Biochemist: The target is a tetratricopeptide repeat-containing protein from Staphylococcaceae: MSLPYEDALKNGRQEEALKQIFNSIEEEPEVEVHYINGGNLLHTLGRDEEAEQFLQKAIDLNSQSTSAFYSLANIYYNHERYEEAIRLYLIAYTRNEKDADLNFMLAMSHINTQQPKAALQFFEVAHQEKPDDLDICFQYGLLCCQLSLFDPAEKLLTKVVDRTPHADAQYNLGLLKLVRDDDKVQASEHFKQAIDVQKDHHLAHHALKKISE

The starting design is a 68-residue minibinder: MDEELLREFAEAVRSGDKRWIKRVAWAMNIAFQRQRKRMSEEARERYAEFLMRALFADEDDAERWRRR

Predicted starting complex, target first:
Amino acid sequence: MSLPYEDALKNGRQEEALKQIFNSIEEEPEVEVHYINGGNLLHTLGRDEEAEQFLQKAIDLNSQSTSAFYSLANIYYNHERYEEAIRLYLIAYTRNEKDADLNFMLAMSHINTQQPKAALQFFEVAHQEKPDDLDICFQYGLLCCQLSLFDPAEKLLTKVVDRTPHADAQYNLGLLKLVRDDDKVQASEHFKQAIDVQKDHHLAHHALKKISE
Amino acid sequence: MDEELLREFAEAVRSGDKRWIKRVAWAMNIAFQRQRKRMSEEARERYAEFLMRALFADEDDAERWRRR
Repeated sequence: MSLPYEDALKNGRQEEALKQIFNSIEEEPEVEVHYINGGNLLHTLGRDEEAEQFLQKAIDLNSQSTSAFYSLANIYYNHERYEEAIRLYLIAYTRNEKDADLNFMLAMSHINTQQPKAALQFFEVAHQEKPDDLDICFQYGLLCCQLSLFDPAEKLLTKVVDRTPHADAQYNLGLLKLVRDDDKVQASEHFKQAIDVQKDHHLAHHALKKISE
Repeated sequence: MDEELLREFAEAVRSGDKRWIKRVAWAMNIAFQRQRKRMSEEARERYAEFLMRALFADEDDAERWRRR
């Protein structure tokens, strides 16, 4: 089924898309997908109270809508209401356990509620489903560093820096070389690469200064 | 800043366990990277200096930390 506002959404014509979504709701007030798309767009525009109302209406219309629960959870996540977000993500999760983005958001939410070990299982699935998603590789690599799983961390972070300029990944690889290997030469090379990518990278500058002391 | 991490750092310092201190310092490093956009420039600079001292701490530094 073709949605009348699809073109405006895909091309970033946000005000036009929102008007067309409202028109679609007037014509078809019982179609939950209009409220999902409206809620998501309202959230993108920063109108989160309205976005929440739209997504709750979508849930009322179809209590089995995994995308409505996921979208509402994203709003709570972005407001740092992580425990509420986890509850909603888990409802969506029961029907979509292999969705990479959902697993990624569950992992990030568990990190933000001080449950880093629980986040591992969700990152594992997200990475299995999207092995070349560099945002997943980076955050999963950071978690591995945090948990002293340095060999997996090195593999993940190396994949990031091999495919894109990434200051934080370079910096954390440098720290990894110091902590695991006591290798100041390789660490310095990584810190310099971090600064080359981001000239004001505070941690890399401090690390280089500390090594030279 | 995560209060749980700060409490664990204090416990690690009191123990004198250099490996434990560095593990907690690493966790603080990661937390800082995730939150630094919400910090003032002065706060970021002070935290980075503290974090580097904790990450590079040797056995003598761990002993000094324990005495405090």

Where do they meet?

Structural biologist: The binder's second and third helices lie against a mostly helical surface. Helix 2 covers a hydrophobic patch around target C145, F150, L175 and V179, and passes target Y171 and N172. Helix 3 meets target L178, H206 and K210. All structures and binding effects here are computed by a prediction model, not measured in a laboratory.

Biochemist: In the first round, does K18R make binding tighter or looser than the baseline, our best design so far?

Structural biologist: Neither; predicted binding is about the same. Neither side chain makes a lasting target contact from this helix 2 position, and K18 stays.

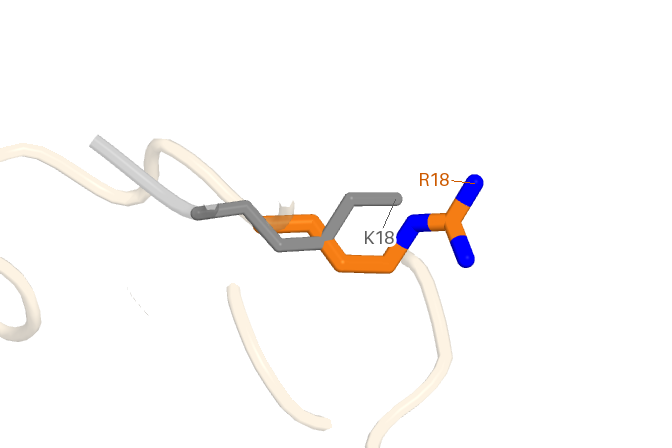
Binder mutation K18R, with the old side chain gray and the new one orange; target residues, blue in close-ups, are too distant to appear here. Dashes in these pictures mark polar contacts in a single prediction; the text follows the consensus of the predictions, so the two can differ.

Biochemist: Is R38K worth pursuing?

Structural biologist: Not for predicted binding, which is essentially unchanged. Arginine on helix 2 forms a salt bridge with target E80, which the shorter lysine hardly reaches. That bridge seems dispensable, though R38 stays.

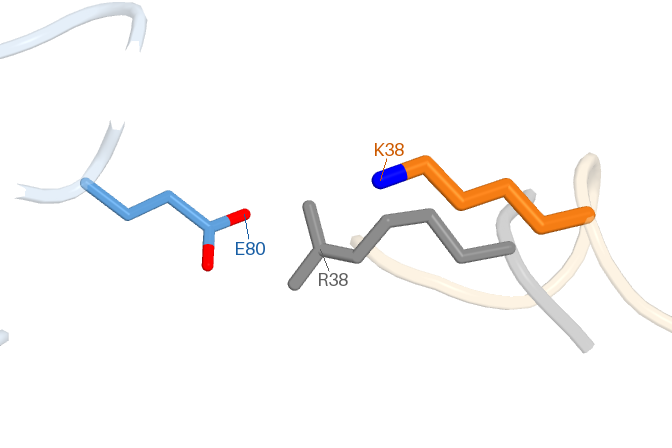
R38K beside target E80.

Biochemist: Does N29A reduce the binder's hold?

Structural biologist: No, the modelled hold becomes firmer, and A29 joins the baseline. This helix 2 position trades hydrogen bonds with target Y171 and N172 for packing against target L203. Burying a polar amide costs it its water, and perhaps those bonds do not repay the cost.

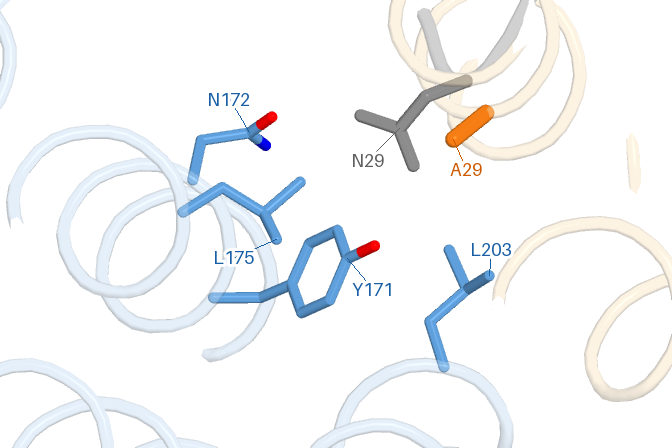
N29A with target Y171, N172, L175 and L203.

Biochemist: Does the W26L variant bind more tightly or more loosely?

Structural biologist: Far more tightly, by prediction, so it is kept. Leucine on helix 2 still lies against target C145, F150, L175 and V179, giving up tryptophan's contact with L176 and hydrogen bond to N172. Binder K18 and K22 now reach the target too, suggesting that the smaller hydrophobe lets the helix seat better.

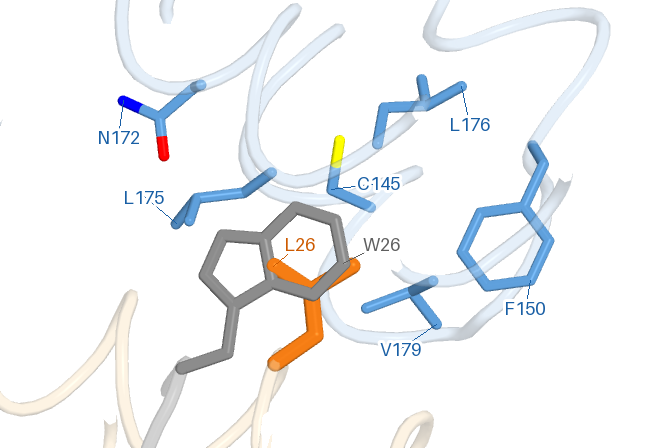
W26L among target C145, F150, L175 and V179.

Biochemist: Is A31T with R36Y worth pursuing?

Structural biologist: Yes, the pair is predicted to bind better, and both carry forward. On helix 2, threonine grazes target Q146, where alanine has no stable contact. Tyrosine keeps arginine's packing on target L203 and adds packing and a hydrogen bond with H202. This round cannot separate their contributions.

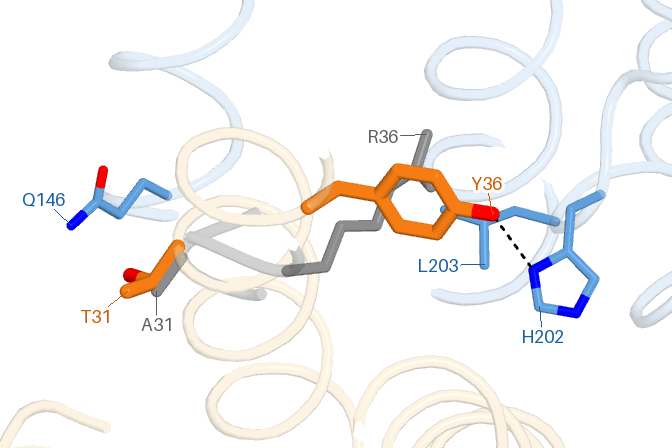
A31T and R36Y with target Q146, H202 and L203.

Biochemist: Do K22E and E45Q together reduce the hold?

Structural biologist: Yes, the predicted hold is greatly reduced, and both are dropped. On helix 2, glutamate still touches target V179 but loses lysine's salt bridge to D182 and hydrogen bond to the L178 backbone. On helix 3, E45Q loses hydrogen bonds to target H202 and H206. Repulsion from D182 is plausible, but either mutation could contribute.

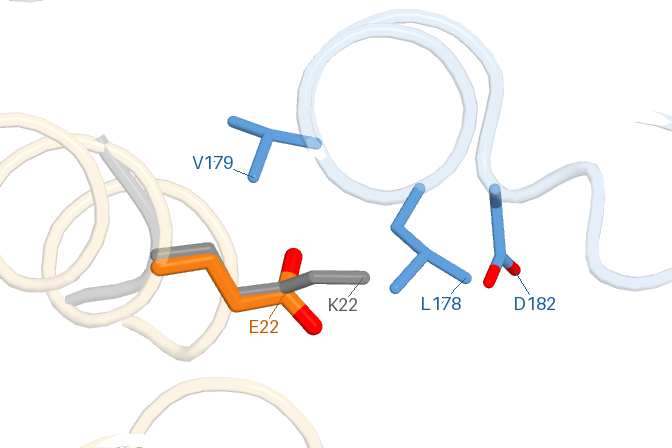
K22E with target L178, V179 and D182.

Biochemist: Is binding tighter or looser with E45A and A48F?

Structural biologist: Looser in the model, so the baseline stands. On helix 3, phenylalanine adds target L203 to the existing H206 contact, while A45 cannot hydrogen-bond to target H202 or H206. Both rounds replacing E45 also lose binder Y36's bond to H202, but neither isolates E45.

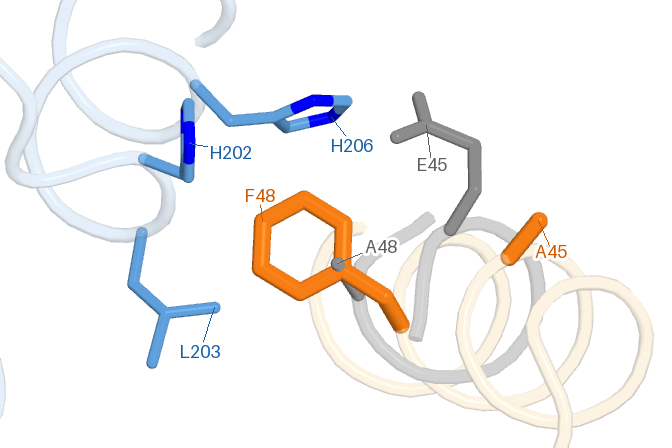
E45A and A48F with target H202, L203 and H206.

Biochemist: Is R34E with Y36K worth taking further?

Structural biologist: No, predicted binding is worse, and neither is kept. Glutamate loses arginine's packing on target I111 and hydrogen bond to Q146. Lysine loses tyrosine's grip on target H202 and only skims L203. Two sets of helix 2 contacts fade together, so the blame is unclear.

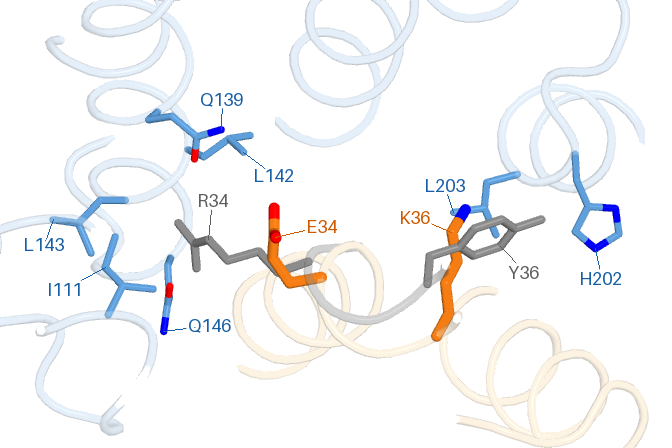
R34E and Y36K with target I111, Q146, H202 and L203.

Biochemist: Does Y36Q weaken the hold?

Structural biologist: No, the computed hold is about the same, although glutamine loses target H202 and scarcely meets L203. Y36 stays, but its ring appears inessential, which cautions against crediting its contacts for the earlier gain.

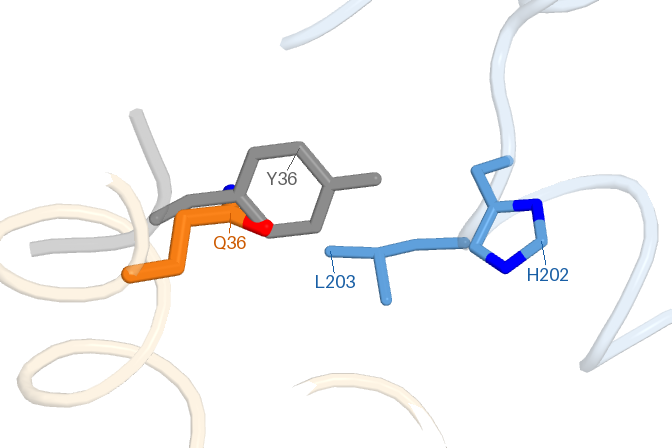
Y36Q beside target H202 and L203.

Biochemist: Does R34V tighten or loosen binding?

Structural biologist: It loosens predicted binding sharply and is discarded. Valine loses target I111 and Q146, and binder K22, F32 and Q33 each lose a contact too. Valine branches close to the backbone and suits helices poorly, so it may disturb how helix 2 sits.

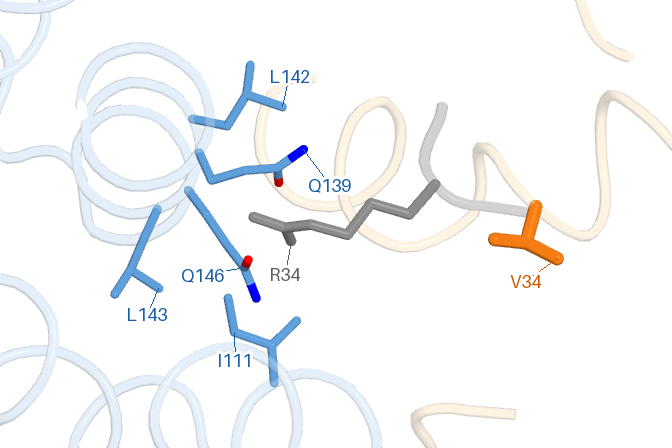
R34V with target I111, L142, L143 and Q146.

Biochemist: Is F56L worth pursuing?

Structural biologist: Yes, it is expected to bind better and becomes the baseline. Leucine on helix 3 touches the same target residues as phenylalanine: L178, K184, K210 and I211. Binder E49 gains a salt bridge to target K210 and a hydrogen bond to H206, while binder E45 loses its bond to H206. Less bulk may let the helix settle differently.

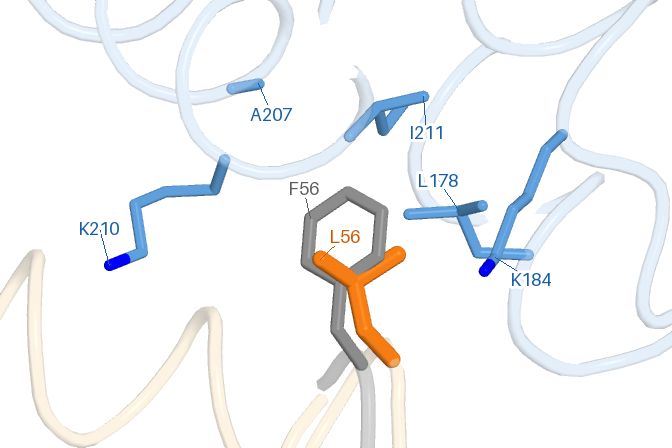
F56L among target L178, K184, K210 and I211.

Biochemist: Does R34A reduce the hold?

Structural biologist: No, the predicted hold is essentially unaffected, and R34 stays. Alanine also loses target I111 and Q146, so those losses alone probably do not explain valine's result. Alanine's ease in helices could be the difference, although the baseline has changed between those rounds.

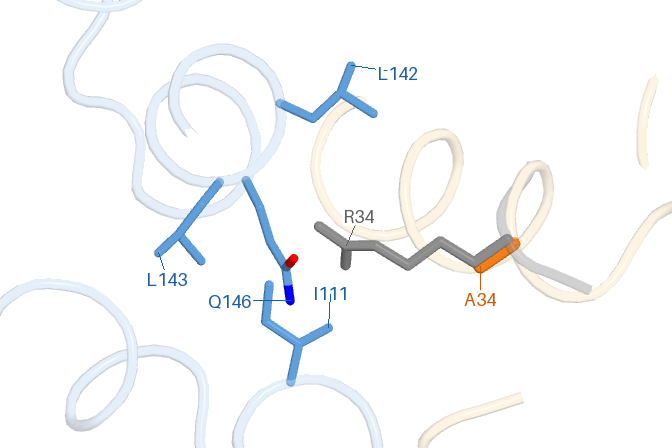
R34A with target I111, L142, L143 and Q146.

Biochemist: Does the E49Q variant bind more tightly or more loosely?

Structural biologist: Neither; it is predicted to bind about as well. Neutral glutamine only brushes target H206 and K210, giving up the hydrogen bond and salt bridge. E49 stays, but those bonds seem unlikely to explain the benefit of F56L.

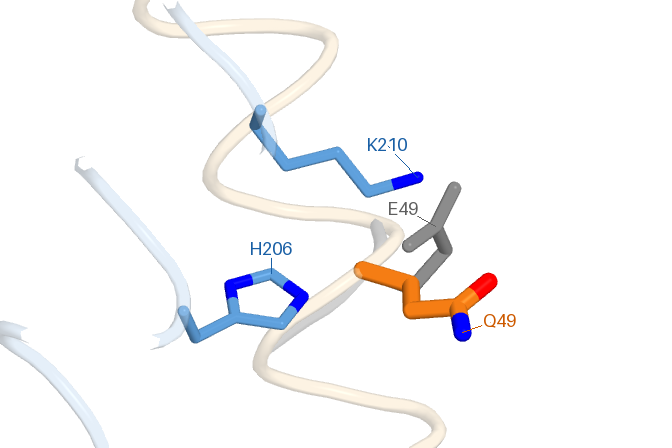
E49Q beside target H206 and K210.

Biochemist: Is T31V worth taking further?

Structural biologist: Not for binding, which is about level in the model. Both similarly shaped side chains just graze target Q146, so the hydroxyl appears unimportant. T31 stays.

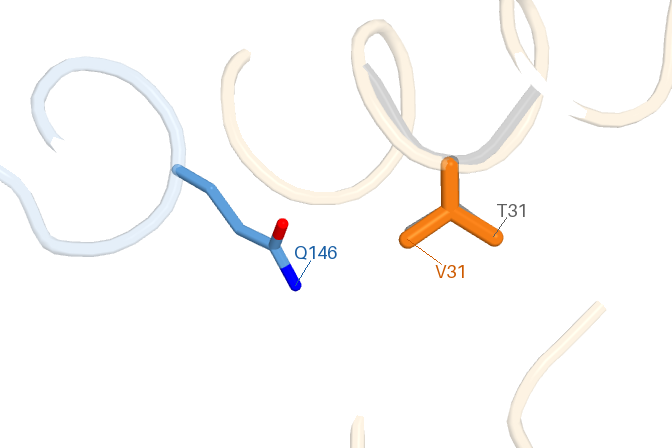
T31V beside target Q146.

Biochemist: Does Q33N weaken the hold?

Structural biologist: Yes, the modelled hold is reduced, so Q33 stays. Glutamine on helix 2 rests against target Y171 and hydrogen-bonds to N172. Asparagine loses that bond and makes only glancing contact with target Y171 and L203. With the same amide but one carbon fewer, it probably lacks the reach.

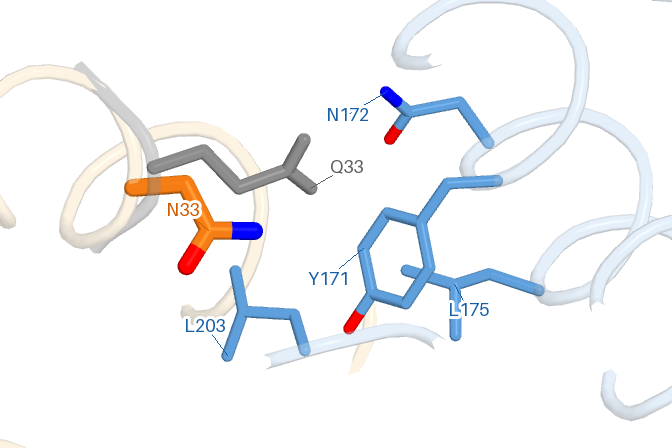
Q33N with target Y171, N172, L175 and L203.

Biochemist: Which design is best overall?

Structural biologist: The one carrying W26L, N29A, A31T, R36Y and F56L. It is predicted to bind far better than the start, with a confidently modelled interface: MDEELLREFAEAVRSGDKRWIKRVALAMAITFQRQYKRMSEEARERYAEFLMRALLADEDDAERWRRR

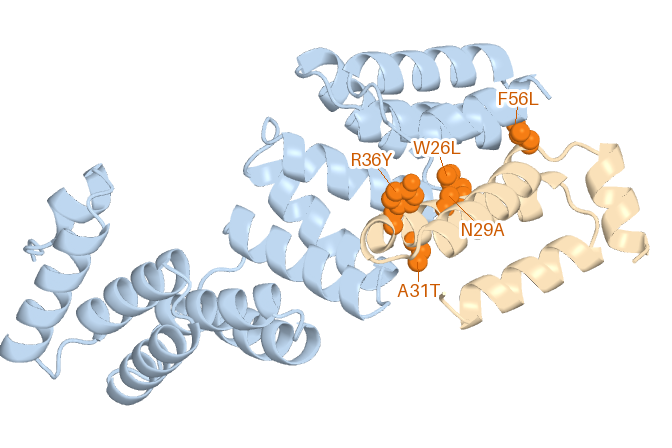
The final complex, with the target pale blue, the binder pale orange and side chains that differ from the start as orange spheres.

Biochemist: What does this target want from a binder?

Structural biologist: The predictions favor leucine over the original aromatics at binder position 26, against target C145, F150, L175 and V179, and at 56, against target L178 and I211. They favor small alanine at 29 and glutamine's reach at 33, toward target Y171 and N172. Binder I30 and M52 supply further hydrophobic packing, though neither is varied.

Keeping binder K22 positive near target D182, and keeping binder E45, looks prudent, but that evidence comes from paired mutations. T31 and Y36 help as a pair, yet valine at 31 or glutamine at 36 serves about equally well. The salt bridges from binder R38 and E49 appear optional.

The predictions argue against valine at 34, where arginine or alanine will do, against shortening Q33, and against the pairs K22E with E45Q, E45A with A48F, and R34E with Y36K.